# Mutations in a nanobody designed against exodeoxyribonuclease 7 small subunit

Target, exodeoxyribonuclease 7 small subunit: MPKPSQSSPPASSDPNADVAALGYEEARDELVTVVARLEAGAATLEESLALWERGEALATRCQEWLDGARERLSAVRDTAARTTDTTDDDEEIR

Starting nanobody, numbered sequentially along the chain: QVQLQESGGGLVQPGGSLRLSCIASGRTSEQDFMGWFRQVPGKERTFVSGIFGSLVFSYYVNSVKGRFTISRDRAKNTVYLQMNSLKPEDTAVYYCAAYVKEESKEYWGQGTQVTVSS

Backbone model:
Amino acid sequence: MPKPSQSSPPASSDPNADVAALGYEEARDELVTVVARLEAGAATLEESLALWERGEALATRCQEWLDGARERLSAVRDTAARTTDTTDDDEEIR
Amino acid sequence: QVQLQESGGGLVQPGGSLRLSCIASGRTSEQDFMGWFRQVPGKERTFVSGIFGSLVFSYYVNSVKGRFTISRDRAKNTVYLQMNSLKPEDTAVYYCAAYVKEESKEYWGQGTQVTVSS
């Protein structure tokens, strides 16, 4: 059994492995589609569970993008404010 | 080894309200999916409402939008379904479901009967 060497065949059997490569807009757009499928009520039990899992992966991806962007924006503002303060001192220090 | 316990079902008149609760115990994580399905005799369980744990984003089958509200208390690992403006068509056995991603396995509660009738 399993787990380690038994997986030598296909590169991945996770149907949601591709989500990690999606950009924000791609993930958001597919999430909207997943939600629409669930809300229509036509999905079988198995489809609903698969859509649930896919939707959670997409939502997590969207959140990762948003969190990363906020962190980078905050860092740029702090650095810009720091640089301005240094410029005001106008000493060739640093 | 997840156990789900539902409560809150019962008999109610059309236009009334009920609140279902589902407490999950055992090995669950904040990334596990939780939601509600319902079953009318002779038919398969169908989706009612669910919530994405990572974003606390809720969604509903169209026939219940505006009337049902799902919410989650992550600290208590409990999901609630507030059902307002109930209609006879909402009569069904309601099941709480959880999908434990780490195990790739779904778990179901015992079901709670909701009957909307004069």

All structures and binding outcomes here are computed, and none has been measured.

## Round 1: D32L

For predicted binding, D32L is beneficial and is carried forward. It replaces a charged side chain in the binder's CDR1 with a hydrophobic one. Neither makes steady contact with the target, so the contacts do not explain the gain.

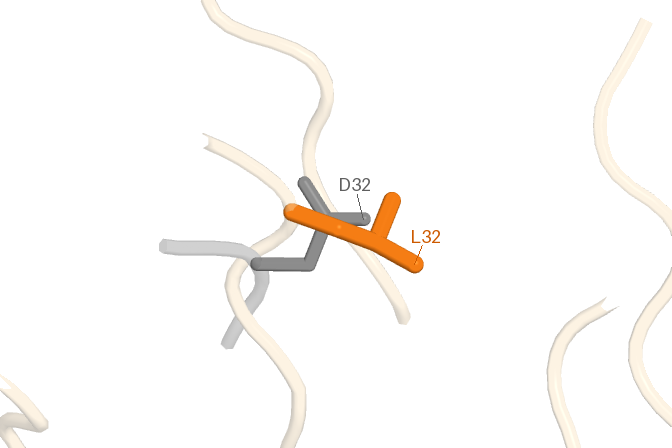
D32L, with no target residue near enough to draw; close-ups show old side chains in gray, new ones in orange and target residues in blue. The close-ups each come from a single predicted structure, whose polar contacts are dashed; the text counts only contacts that most of the models share.

## Round 2: F52I and Y59Q

With F52I and Y59Q in place, the binder is predicted to bind far worse. Both lie in CDR2, where Phe52 rests against target Leu31, Val35, Gly55, Glu56 and Ala59, and Tyr59 touches target Leu38 and hydrogen-bonds to Trp52. Without these two rings no reliable pose emerges, and their separate effects are unresolved.

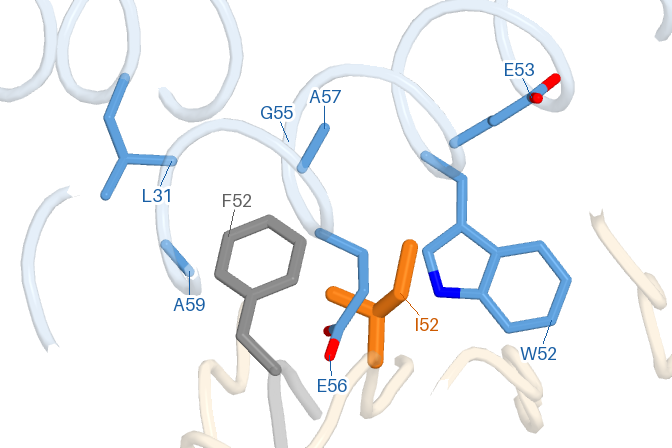
F52I overlaid on the earlier pose, near target Leu31, Gly55, Glu56 and Ala59.

## Round 3: F52V

Relative to the best design so far, F52V is expected to be strongly detrimental to binding. This mutation alone leaves the complex without a dependable pose. In this background, the small, branched valine probably cannot cover the largely nonpolar target patch that the ring spans.

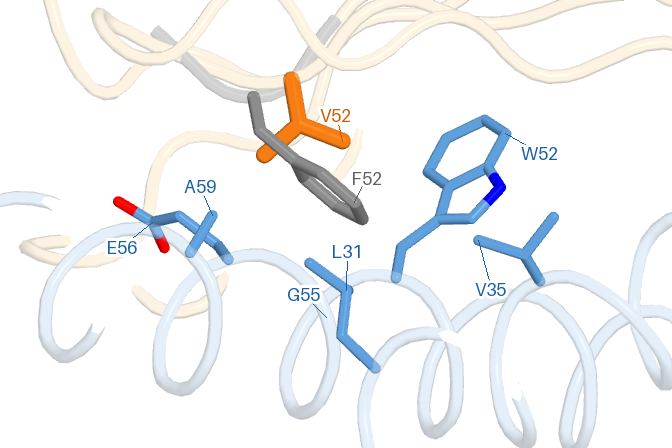
F52V near target Leu31, Val35, Gly55, Glu56 and Ala59.

## Round 4: I51D

We would call I51D neutral for predicted binding, and it is not kept. Both isoleucine and aspartate at this CDR2 position only graze target Glu56. Binder Gly53 loses its backbone hydrogen bond to Glu56 at no evident cost.

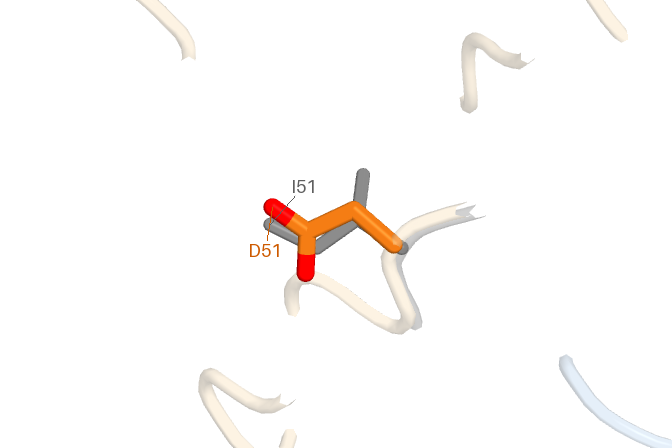
I51D, with no target residue near enough to draw.

## Round 5: G35L

For G35L, predicted binding is much lower. Gly35, in the binder's CDR1, just brushes target Trp52, and with leucine there the complex has no reliable pose. An added side chain may crowd the space the tryptophan needs.

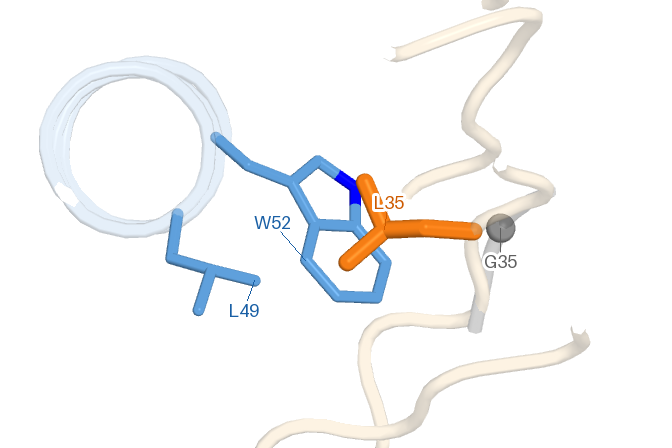
G35L overlaid on the earlier pose, near target Leu49 and Trp52.

## Round 6: G53S

As far as computed binding goes, G53S is beneficial and joins D32L. The new CDR2 serine keeps glycine's backbone hydrogen bond to target Glu56 and adds a second through its hydroxyl, a natural partner for a carboxylate. Binder Tyr59 also gains contact with target Val35, and either change may contribute.

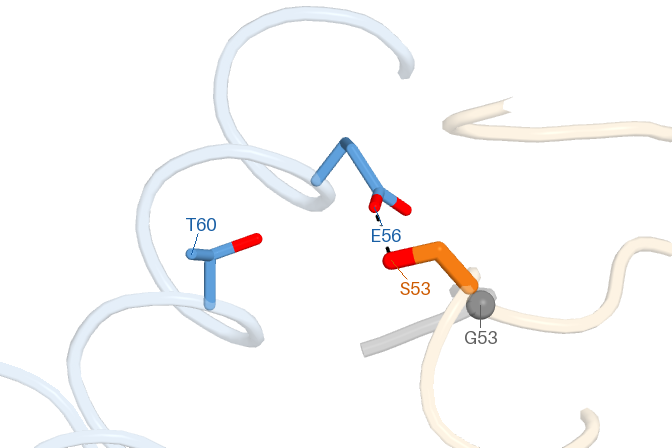
G53S near target Glu56 and Thr60.

## Round 7: Y59I

With Y59I, modelled binding is about the same, and the mutation is set aside. Isoleucine still meets target Val35 and Leu38 but gives up tyrosine's contact with Glu39 and hydrogen bond to Trp52. Other contacts shift, including a new hydrogen bond from binder Ser54 to target Glu56. Hydrophobic contact may therefore matter more here than the tyrosine hydroxyl.

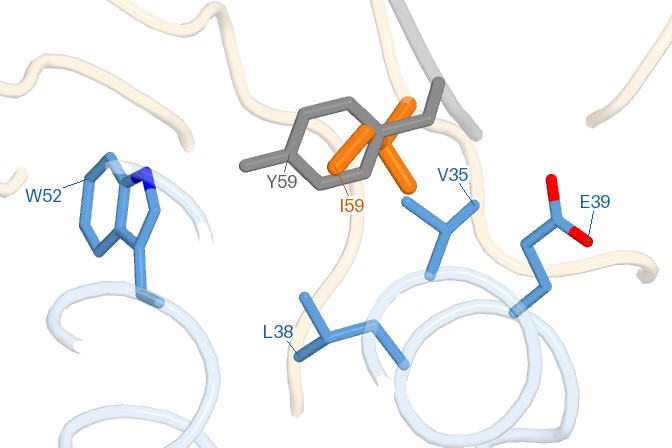
Y59I near target Val35, Leu38, Glu39 and Trp52.

## Round 8: M34V and F52K

Together, M34V and F52K are predicted to be highly detrimental to binding. Met34 in CDR1 scarcely reaches target Trp52, whereas Phe52 covers the patch around target Leu31 and Val35. The variant has no trustworthy pose. Exchanging the ring for a charged chain is a plausible cause, although neither mutation is tested alone.

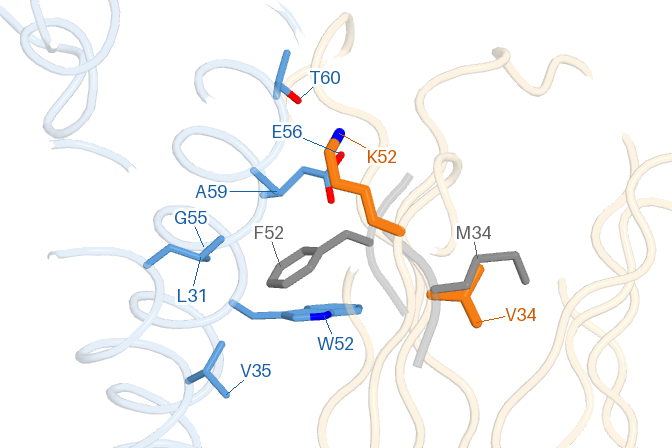
M34V and F52K overlaid on the earlier pose, near target Leu31, Val35, Trp52 and Glu56.

## Round 9: Y59D

We would call Y59D a large loss for predicted binding. Aspartate loses the contact with target Leu38 and the hydrogen bond to Trp52, and brings a negative charge close to target Glu39. Binder Phe52 also parts from target Leu31 and Val35. Since isoleucine is tolerated, repulsion and reduced hydrophobic contact are likelier causes than the missing hydrogen bond.

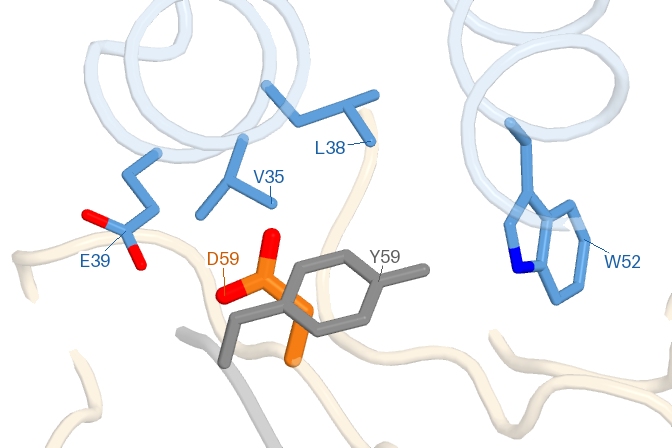
Y59D near target Val35, Leu38, Glu39 and Trp52.

## Round 10: G35F

For G35F, computed binding is lower. Unlike glycine, phenylalanine lies against target Leu49 and Trp52, but binder Ala97 loses its own contact with that tryptophan. As with leucine, bulk here seems to disturb the surrounding fit.

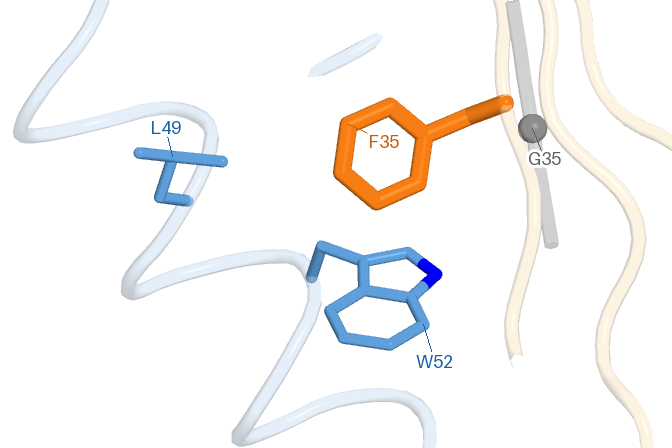
G35F near target Leu49 and Trp52.

## Round 11: A98L

In terms of predicted binding, A98L is neutral and is not retained. Alanine and leucine at this CDR3 position both sit at the edge of contact with target Trp52, so the extra carbons add little to the interface.

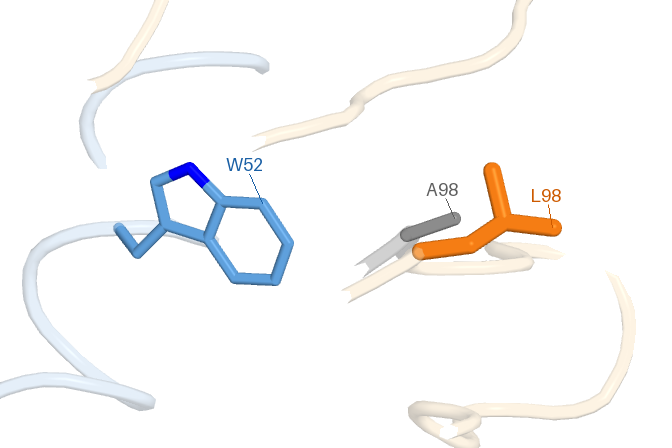
A98L near target Trp52.

## Round 12: S53K

With S53K, the binder is expected to bind about equally well, and serine stays. Lysine loses both hydrogen bonds to target Glu56 and forms no salt bridge. Its positive charge might compensate near this acidic surface, but the contacts leave the outcome unexplained.

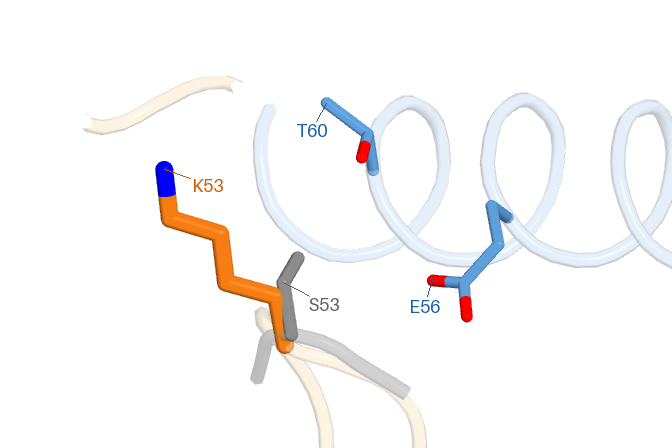
S53K near target Glu56 and Thr60.

## Round 13: F33A

Compared with the best design so far, F33A is predicted to be strongly beneficial for binding, and it is adopted. In CDR1, Phe33 touches target Trp52 and Glu56. Alanine keeps only the latter contact, while binder Tyr99 newly reaches Glu56. Removing the ring may relieve crowding and let the surfaces settle together.

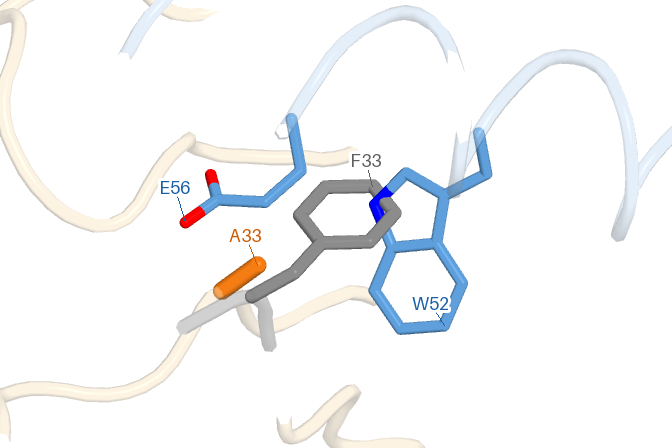
F33A near target Trp52 and Glu56.

## Round 14: L55F

We would call L55F neutral for modelled binding, so leucine remains. In CDR2, the ring keeps leucine's contact with target Ala59 and trades Gln63 for Leu31 and Cys62, while binder Phe57 loses target Val35. These gains and losses appear to cancel.

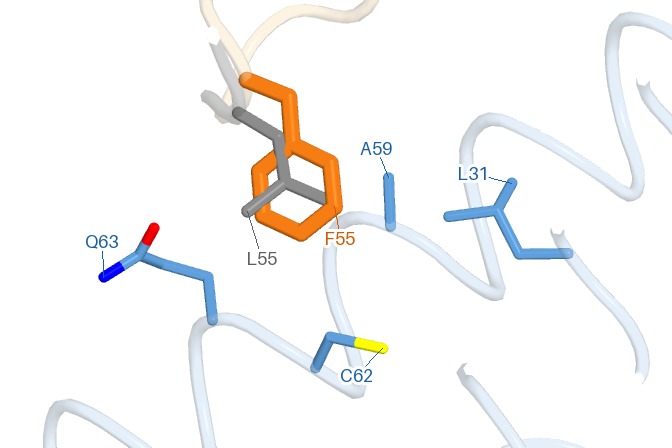
L55F near target Leu31, Ala59, Cys62 and Gln63.

## Round 15: F52T and K101L

For F52T with K101L, predicted binding is steady, and the pair is not kept. Threonine retains only target Ala59 from the ring's patch, and binder Tyr59 loses its hydrogen bond to target Trp52. In CDR3, Leu101 settles against target Ala57 and Thr60, where lysine merely skims Ala57. This may offset the losses, or the design carrying F33A may depend less on Phe52.

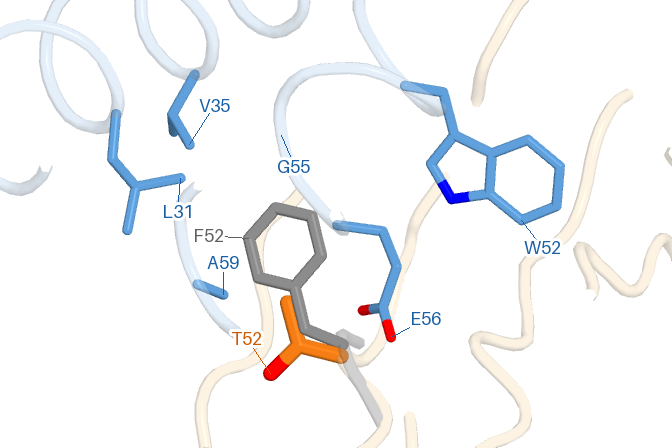
F52T near target Leu31, Val35, Gly55, Glu56 and Ala59.

## Round 16: S53P and S54K

For computed binding, S53P with S54K is detrimental. Proline, lacking a backbone NH and a hydroxyl, loses both hydrogen bonds to target Glu56. Lys54 keeps serine's contact with target Gln63 and adds Thr60. Because S53K loses the same bonds harmlessly, proline's rigidity or the bulk of Lys54 may be responsible.

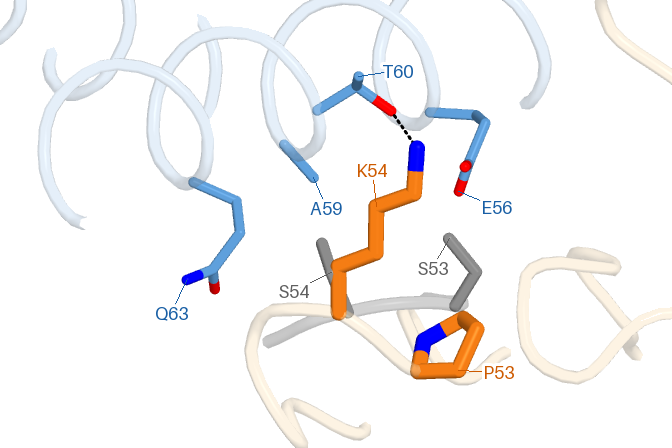
S53P and S54K near target Glu56, Ala59, Thr60 and Gln63.

## Round 17: S54G

With S54G, predicted binding is essentially unchanged, and the mutation is left out. Glycine gives up most of this CDR2 serine's contact with target Gln63, suggesting that the contact contributes little.

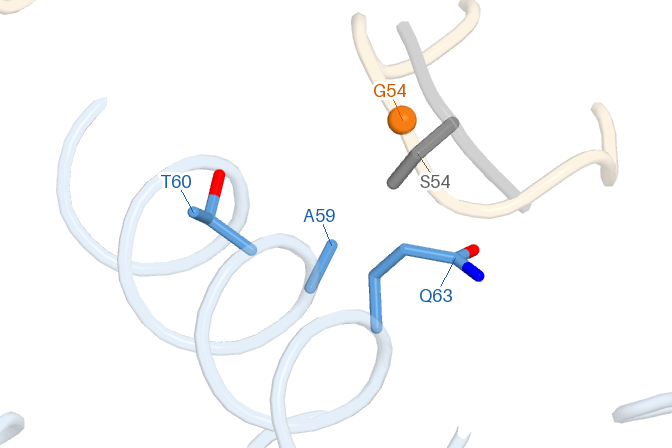
S54G near target Ala59, Thr60 and Gln63.

## Round 18: K101L and E106I

Relative to the best design so far, K101L with E106I is expected to benefit binding, and both are kept. Leu101 again improves on lysine's reach, meeting target Ala57 and Thr60. Also in CDR3, Glu106 touches target Leu49 but sits near the like-charged Glu53, whereas isoleucine contacts both without repulsion. Added hydrophobic contact and charge relief are both plausible causes, since neither mutation is isolated.

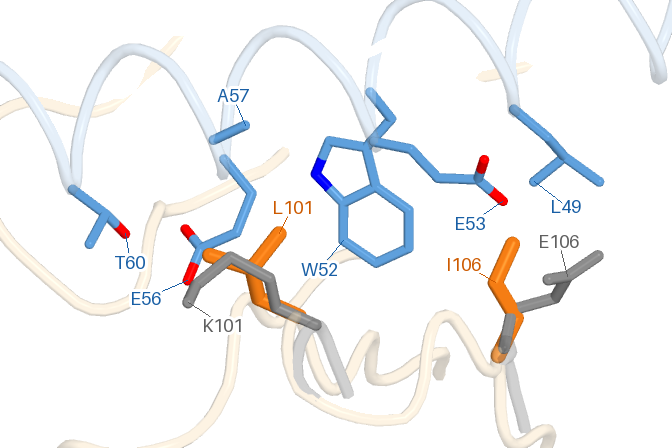
K101L and E106I near target Leu49, Glu53, Ala57 and Thr60.

## The final design

The best design overall carries D32L, F33A, G53S, K101L and E106I. It has a confidently modelled interface and is predicted to bind far better than the starting nanobody.

Final sequence: QVQLQESGGGLVQPGGSLRLSCIASGRTSEQLAMGWFRQVPGKERTFVSGIFSSLVFSYYVNSVKGRFTISRDRAKNTVYLQMNSLKPEDTAVYYCAAYVLEESKIYWGQGTQVTVSS

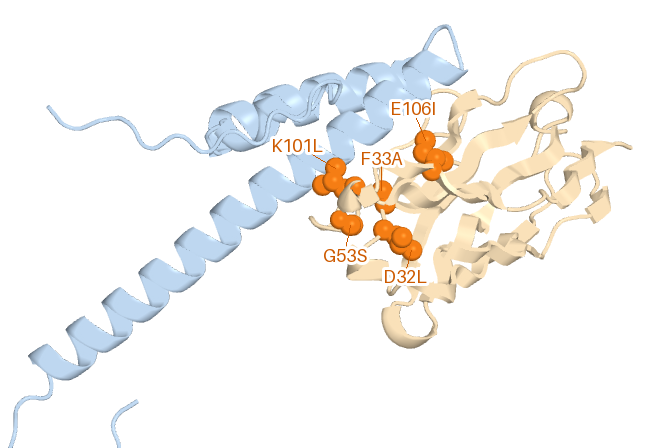
The final complex, with the target in pale blue, the binder in pale orange and side chains that differ from the start as orange spheres.

## What this target wants from a binder

The predictions favor hydrophobic cover for the target's helical face. Binder Phe52 spans target Leu31, Val35 and Ala59, and is the safest choice there, although threonine is tolerated in one later pairing. Binder position 59 suits tyrosine or isoleucine against target Val35 and Leu38. Leu101 and Ile106, favored as a pair, extend the cover to target Ala57, Thr60 and Leu49.

Around target Trp52, the predictions favor small binder residues, namely Ala33 and Gly35. Serine is preferred to glycine at binder position 53, beside target Glu56, and lysine does about as well. Framework contacts, untested by mutation, include binder Phe37 against target Leu45 and Trp52, and binder Asn62 and Lys65 bonding to target Glu39.

The predictions argue against bulk at binder positions 33 and 35, valine at 52, and Pro53 combined with Lys54. They also disfavor an acidic residue at binder position 59, near target Glu39, and possibly at 106, near target Glu53.